Mutations in a nanobody designed against enoyl-CoA hydratase

The target was enoyl-CoA hydratase from Oikopleura dioica.

Target sequence: MNTTTYGAGEVDQALQKISGDEDLTVAAITGTGKYFTSGNDMGDGMKRMMAQNTKTFAALVDTLIDFEKPLAALVNGPAIGIGVTILPHADFVWSSDDATFRTPFTQIGLVPEACSSYLLPQILGSSNANEILLFGTTFTAQELQKLGLVSRIFEKEGFLNASMEALASLSVLPPQSMGLGKSLIKSEKVREILHQNECEVLSTRYTSDEVIEAVMRFNSRK

Starting nanobody, numbered sequentially along the chain: QVQLQESGGGLVQAGSSLRLACAATGSTFGILSMGWYRQAPGKQRGMVAIISSDGKTNYADSVKGRFTISRDNAKNTVYLQMNSLKPEDTATYYCHAGHSLTLPSWILLLVYWGQGTQVTVSS

In silico complex, binder last:
Amino acid sequence: MNTTTYGAGEVDQALQKISGDEDLTVAAITGTGKYFTSGNDMGDGMKRMMAQNTKTFAALVDTLIDFEKPLAALVNGPAIGIGVTILPHADFVWSSDDATFRTPFTQIGLVPEACSSYLLPQILGSSNANEILLFGTTFTAQELQKLGLVSRIFEKEGFLNASMEALASLSVLPPQSMGLGKSLIKSEKVREILHQNECEVLSTRYTSDEVIEAVMRFNSRK
Amino acid sequence: QVQLQESGGGLVQAGSSLRLACAATGSTFGILSMGWYRQAPGKQRGMVAIISSDGKTNYADSVKGRFTISRDNAKNTVYLQMNSLKPEDTATYYCHAGHSLTLPSWILLLVYWGQGTQVTVSS
Repeated sequence: MNTTTYGAGEVDQALQKISGDEDLTVAAITGTGKYFTSGNDMGDGMKRMMAQNTKTFAALVDTLIDFEKPLAALVNGPAIGIGVTILPHADFVWSSDDATFRTPFTQIGLVPEACSSYLLPQILGSSNANEILLFGTTFTAQELQKLGLVSRIFEKEGFLNASMEALASLSVLPPQSMGLGKSLIKSEKVREILHQNECEVLSTRYTSDEVIEAVMRFNSRK
Repeated sequence: QVQLQESGGGLVQAGSSLRLACAATGSTFGILSMGWYRQAPGKQRGMVAIISSDGKTNYADSVKGRFTISRDNAKNTVYLQMNSLKPEDTATYYCHAGHSLTLPSWILLLVYWGQGTQVTVSS
């Protein structure tokens, strides 16, 4: 089963380490297998892991807010939960043509994370944002391209090679202008929403009856 | 931290050959692809040849049959053998490396460039 942090702590540490590398021109994040992210794991000890997830995801989002190098998200397959809510923090999102996107927060008794409660309504409009964030509706790469979360779609076959070639041609841009431009584009409100609203509400969810019931349903299916 | 150092550029006559080399140094674990791009004055930087760590190659159509890319994985060095050079091959040739950091559930892909080496082919 996948960990509830999805390696977010390791990504956070890696991004902090490389942000000072003068020779780095662009970074991208992608999944390790068929999935971009494989989804939540609801095993024993889930309450403790959910509390650790909140801290780890908040630290990762803070790092993404401060990351000055170009950063792309290359969605190579299904994206679930944090794999969707992290996407607005990349400078752009490219996707394979068969990728799907869903956030089943309500189904597991949780609430939106990674500042998605603020960012996704701005990107998708409230009707689409509520469908994905509250009702767990699955969106396609093509639908999210029309809505503006995804900017390019590549064929599934050869996705990584094609996207890396396109990324390399973009990486020859002036680095100081890139960093300053990103800081002008980014909203100062993201850090406030993350720490003052979302993290506070999420911290109340881990002991809720709805989360406990969701964990019991998941375990009984096994 | 990866650093790329190119060598082997110069001025040659049309029909001549040159061999470019690019050595990757520093934290070279996880280098997946290396290759060469070139940029002529007033033009955009374009792919010339790329070789993956498993030896698969990809060439621009304009150089197929004349250029050969190879790599020494032990030294993290890529070579470009350029035969039958033409004036239109005149450009600054840049070494490129794609570096992969494999993490739990995620991969970070990192793009590095060398400073470039000039190749000038006179008619």

All structures and outcomes here were computed rather than measured, so every effect on binding is a prediction.

Judged against the starting nanobody, S52F in CDR2 conferred improved predicted binding. The serine had made no steady contact with the target, whereas the phenylalanine lay against target N161. The ring probably bridged a gap that serine was too short to cross. This variant became the parent sequence.

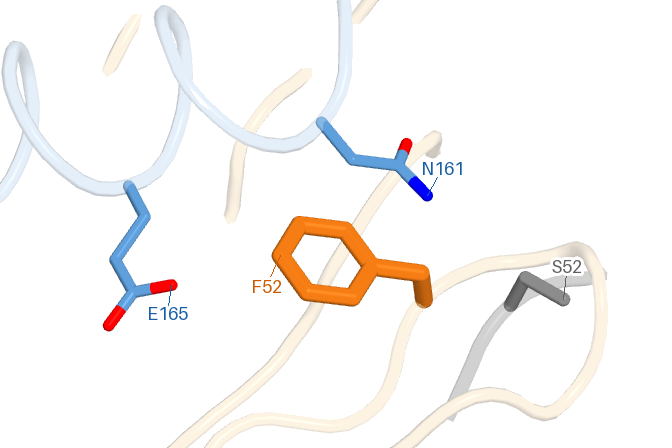
S52F near target N161 and E165, with the old side chain in gray, the new one in orange and target residues in blue. Throughout, dashed lines are the polar contacts of just the one model drawn; the text goes by what most predictions agree on, which may be fewer bonds.

Of the parent sequence and its F52T variant, the better predicted binder was the parent. Threonine lost the packing on target N161, and the effect spread: binder L32 came away from target L160, while binder I50 and N58 lost their packing and hydrogen bond, respectively, with target E165. The ring seemed to help seat this whole patch, and F52 stayed.

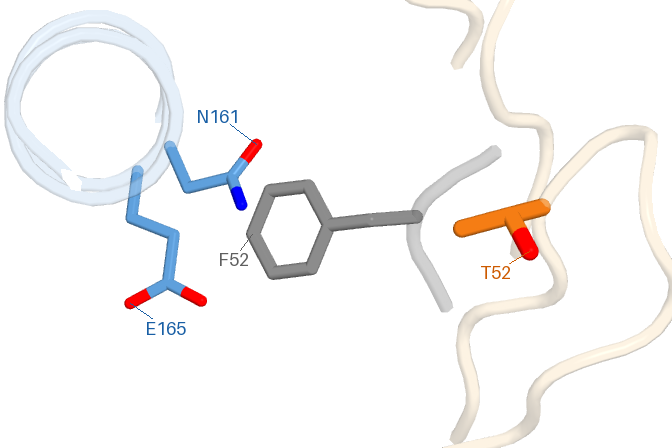
F52T beside target N161 and E165.

The next step was D54G, also in CDR2, and it lowered the predicted affinity. The aspartate had formed a hydrogen bond with target N161, a natural pairing of carboxylate and amide that glycine could not reproduce. Binder H96 also lost contact with target A168. The missing bond was the simplest explanation, perhaps compounded by a more flexible loop, and D54 was retained.

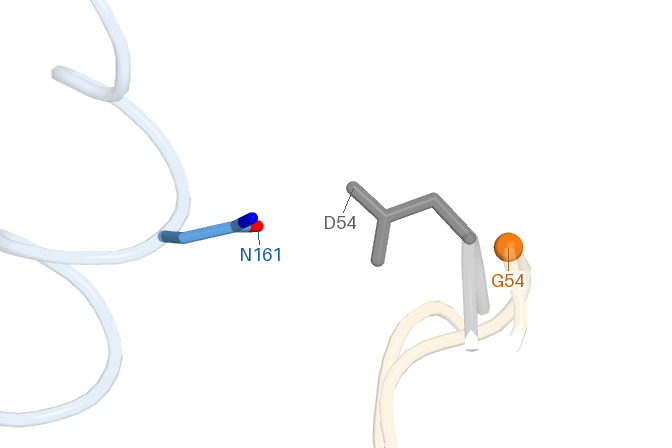
D54G beside target N161.

Compared with the parent sequence, L109T in CDR3 conferred essentially no change in modeled binding. This residue belonged to a stretch that paired, backbone to backbone, with a target strand. Threonine preserved the main-chain hydrogen bond to target A28 and the contact with M164, but no longer reached T30 or L160. Leucine's extra reach was apparently dispensable, though the mutation was not adopted.

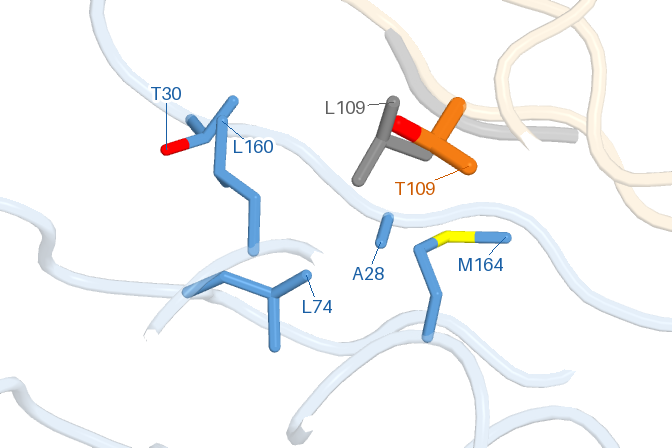
L109T among target A28, T30, L160 and M164.

Between the parent sequence and the I107V variant, neither was clearly the better predicted binder. In the same CDR3 stretch, valine maintained the backbone bond to target T30 and the packing against T30 and T32, giving up only G31. Both side chains are beta-branched and suit an extended backbone, which may explain the tolerance. I107 remained.

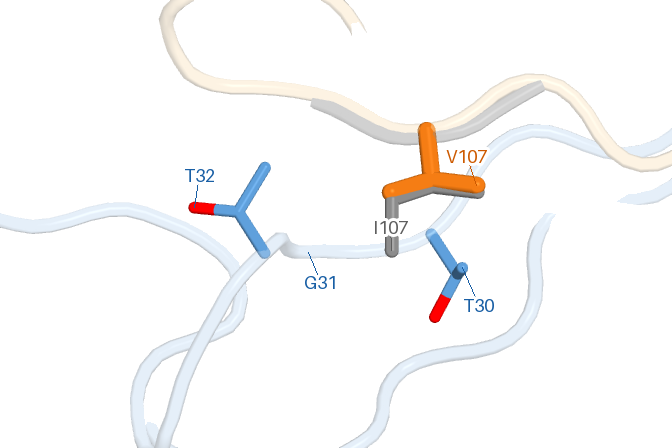
I107V beside target T30, G31 and T32.

I107Y and L109S then came together, and the expected affinity fell. Both residues maintained their backbone bonds. Tyrosine covered target T30, G31 and T32 as isoleucine had, while serine held target M164 but lost T30 and L160. Between them, binder L108 lost its packing on target I29, although new contacts formed nearby. A bulky ring at 107 or a small polar residue at 109 might have unsettled the strand, but their effects could not be separated. Both were dropped.

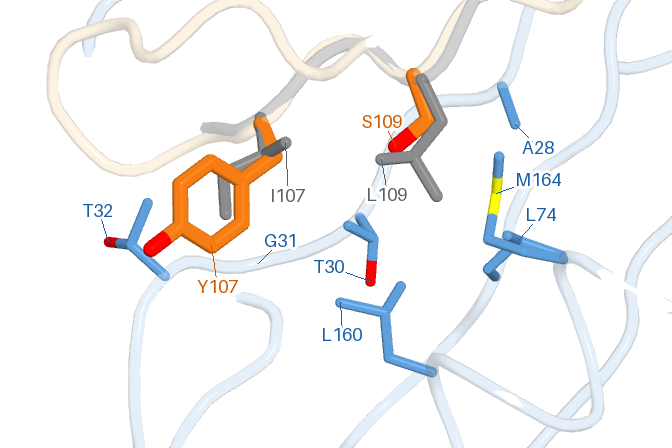
I107Y and L109S with target A28, T30, G31, T32, L160 and M164.

Against the parent sequence, F52S with K56N conferred diminished predicted binding. In CDR2, F52 had rested on target N161 and K56 had grazed it; neither replacement made a steady contact. Binder L32 and I50 again parted from target L160 and E165. Since serine had already proved inferior to phenylalanine at 52, the reversion was a likely cause, and the effect of K56N remained unknown. The parent was unchanged.

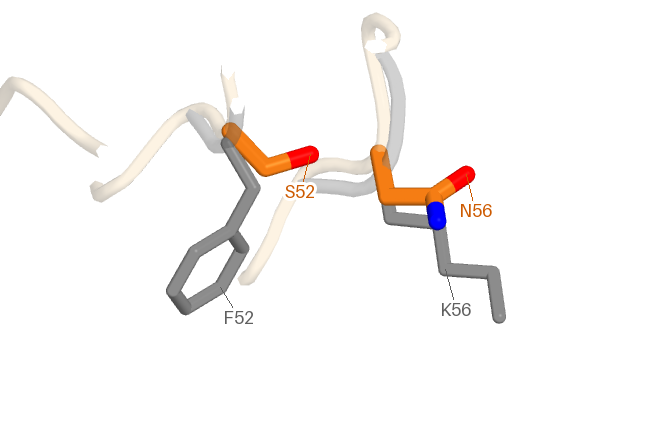
F52S and K56N, with the old binder superimposed on the new pose.

Of the parent sequence and the CDR1 variant S33I, neither had the edge in computed binding. Isoleucine, like serine, only brushed target M164, so the added hydrophobic bulk seemed to find little to cover. Binder L32 lost contact with target L160 at no evident cost. S33 was left in place.

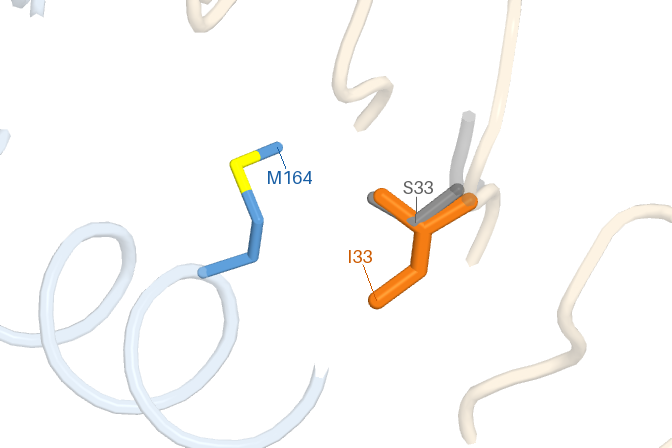
S33I near target M164.

Next came S105G in CDR3, which raised the predicted affinity. Serine had leaned on target Y6, while glycine only skimmed target G31, T32 and F36, and binder W106 lost contact with target G7. These contacts did not explain the gain. Glycine may have allowed an easier backbone conformation just before the paired strand. S105G joined S52F in the parent sequence.

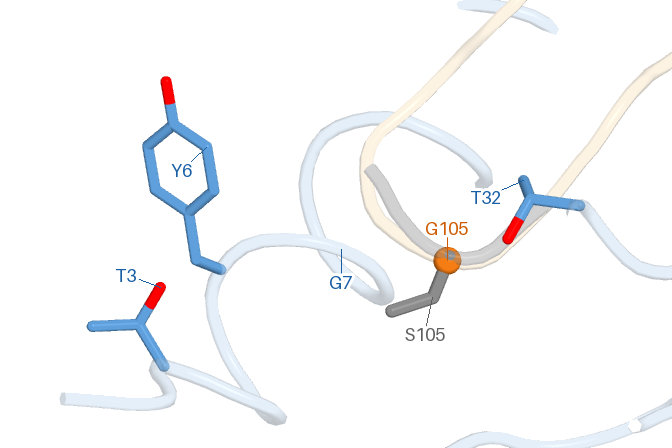
S105G with target T3, Y6, G7 and T32.

Judged against this new parent, V111I conferred no appreciable change in predicted binding. At the far end of the CDR3 strand, isoleucine preserved the backbone bonds to target T25 and V26 and the packing on V26, but lost target L167. Elsewhere, binder Y37 gained a hydrogen bond to the backbone of target S169, and binder L32 left target L160. The strand pairing appeared to accept either branched residue, and V111 stayed.

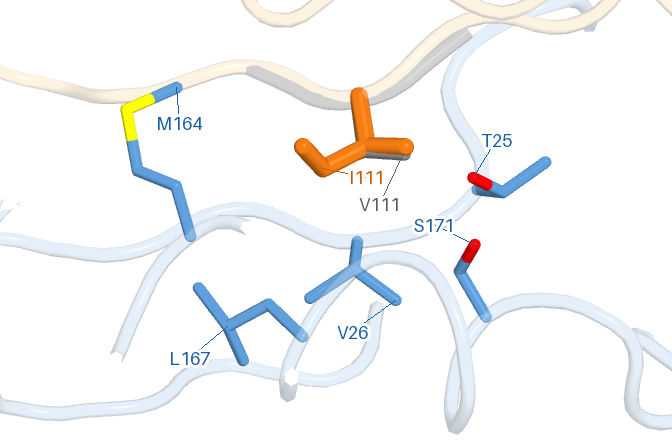
V111I among target T25, V26, M164, L167 and S171.

Between the parent sequence and the F52L variant, the parent was predicted to bind better. Leucine made only glancing contact with target N161. Binder L32 lost its packing on target L160 and M164, and binder Y37 its hydrogen bond to target S169. Taken with serine and threonine, this suggested that position 52 needed the length and flat face of a ring, beyond mere hydrophobicity. F52 was kept.

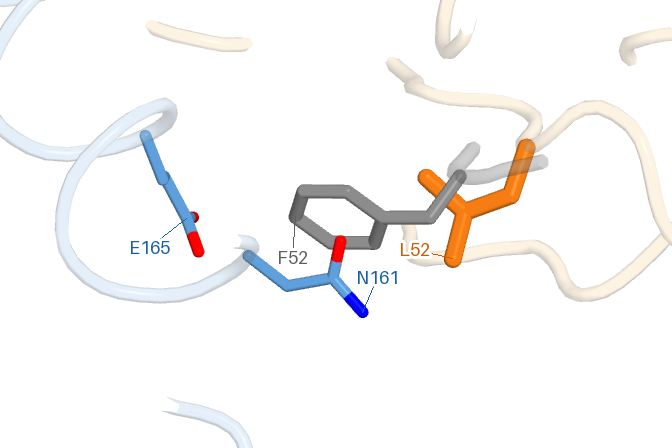
F52L beside target N161 and E165.

The following step combined G105L with L109T, and the modeled affinity dropped. L105 settled against target Y6 and V11, while T109 retained its backbone bond but packed only on target M164, losing A28, T30 and L160. Binder W106 picked up contacts, and binder L103 lost target E10. Because L109T alone had been neutral, suspicion fell on the loss of glycine, although that earlier comparison used a different parent. Neither mutation was carried forward.

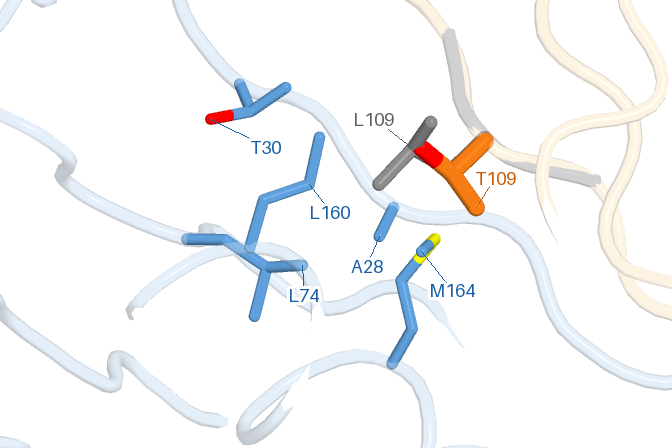
The L109T site of the double mutant, with target A28, T30, L160 and M164.

Relative to the parent sequence, D54T conferred weaker predicted binding. Despite its hydroxyl, threonine did not replace the hydrogen bond to target N161, and binder Y37 also lost its hold on target S169. Glycine and threonine had now both given up the N161 bond and fared worse, pointing to the reach and acceptor geometry of the carboxylate. D54 stayed.

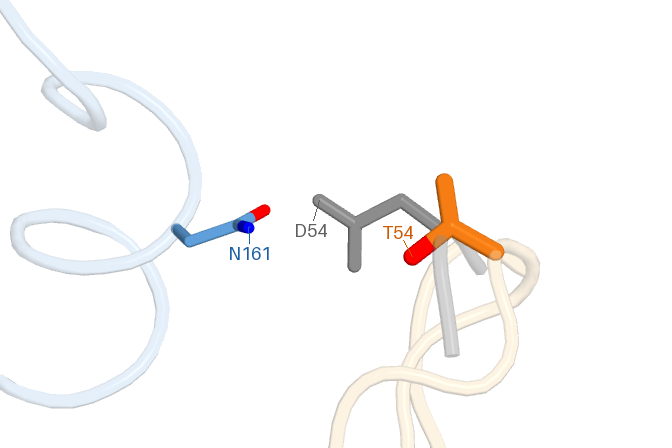
D54T beside target N161.

Of the parent sequence and a variant carrying H99Y and L109V in CDR3, the better predicted binder was the variant. Neither histidine nor tyrosine at 99 touched the target steadily. Valine retained the backbone bond to target A28 and the packing on A28 and M164, while releasing T30 and L160. The contacts offered no clear reason for the gain. Valine combines a preference for strands with a wholly nonpolar surface, and tyrosine might have supported the loop internally, but neither was tested alone. Both entered the parent sequence.

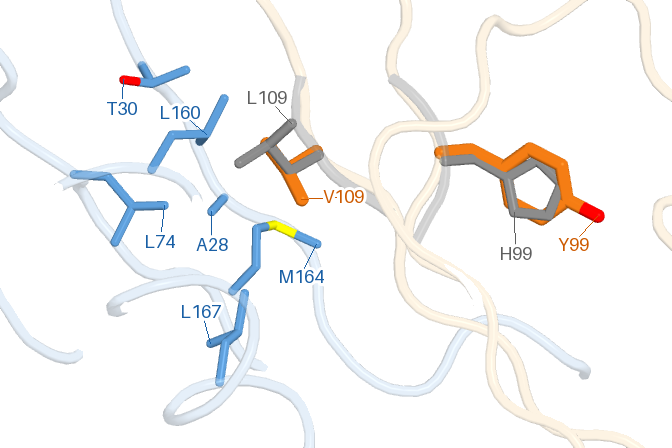
H99Y and L109V, with target A28, T30, L160, M164 and L167.

With L103F in CDR3, the predicted affinity was neither appreciably raised nor lowered. Phenylalanine lay on the same target helix residues as leucine: E10, V11 and A14. Binder G105 gained a backbone bond with target T32, while binder W106 lost its bond to the backbone of target Y6 and binder P104 left target E10. These shifts may have balanced out, and L103 was retained.

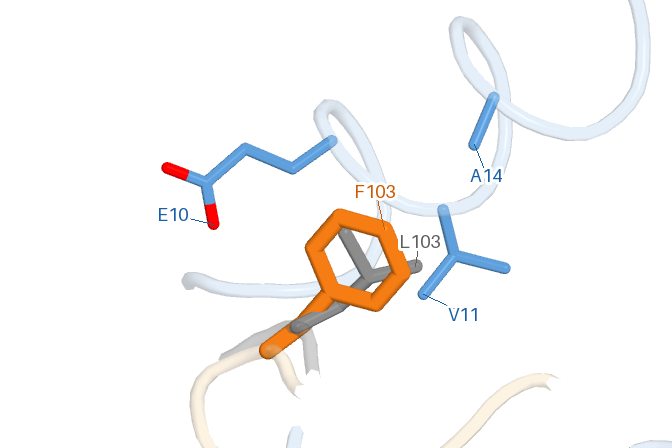
L103F against target E10, V11 and A14.

Judged against the parent sequence, Y112W at the end of CDR3 conferred diminished predicted binding. Tyrosine had packed along the target loop at D21, D23 and L24 and formed a hydrogen bond with D21. Tryptophan held D23 and L24 but lost D21 altogether, and binder W106 lost its bond to target Y6. The phenolic hydroxyl was probably better placed than the indole nitrogen to meet this acidic residue. Y112 stayed.

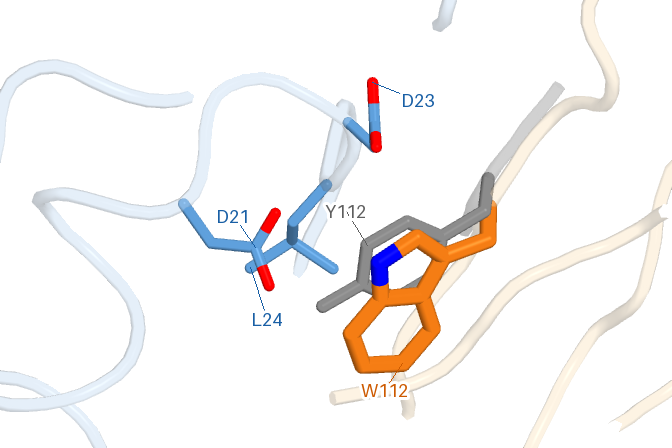
Y112W beside target D21, D23 and L24.

The best design overall carried S52F, H99Y, S105G and L109V. It was predicted to bind far better than the starting nanobody, and its interface was modeled with confidence.

Final sequence: QVQLQESGGGLVQAGSSLRLACAATGSTFGILSMGWYRQAPGKQRGMVAIIFSDGKTNYADSVKGRFTISRDNAKNTVYLQMNSLKPEDTATYYCHAGYSLTLPGWILVLVYWGQGTQVTVSS

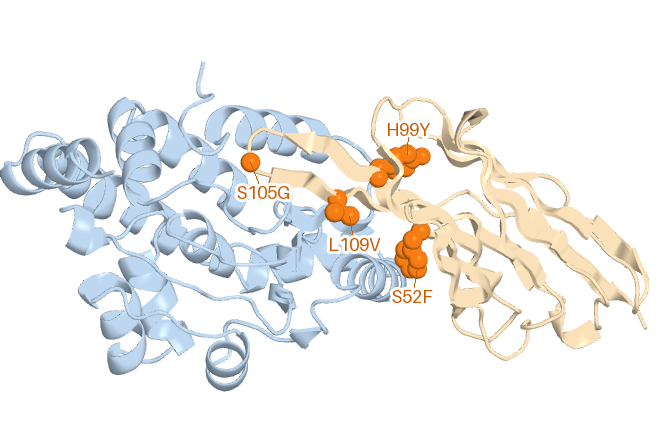
The final complex, with the target in pale blue, the binder in pale orange and side chains that differ from the start as orange spheres.

For this target, the predictions favored a CDR3 laid along the strand from T25 to T30, paired through the backbones of binder residues 107, 109 and 111. Nonpolar, beta-branched side chains suited these positions, with isoleucine or valine serving at 107 and 111, though valine at 109 was seen only alongside Y99. Around them, binder W106, L108 and L110, which were never varied, covered hydrophobic target residues including V11, L15, I18, I29 and F36. Glycine was preferred at binder position 105, leucine or phenylalanine served at 103, and tyrosine at 112 supplied the hydrogen bond to target D21.

On the target helix bearing N161, the predictions favored phenylalanine at binder position 52 for packing and aspartate at 54 for hydrogen bonding, with binder L32, Y37, I50, N58 and W113 extending the interface along it. They argued against smaller residues at 52, glycine or threonine at 54, tryptophan at 112, and the combinations I107Y with L109S and G105L with L109T. Extra bulk at 33, 103 or 111 brought no predicted benefit.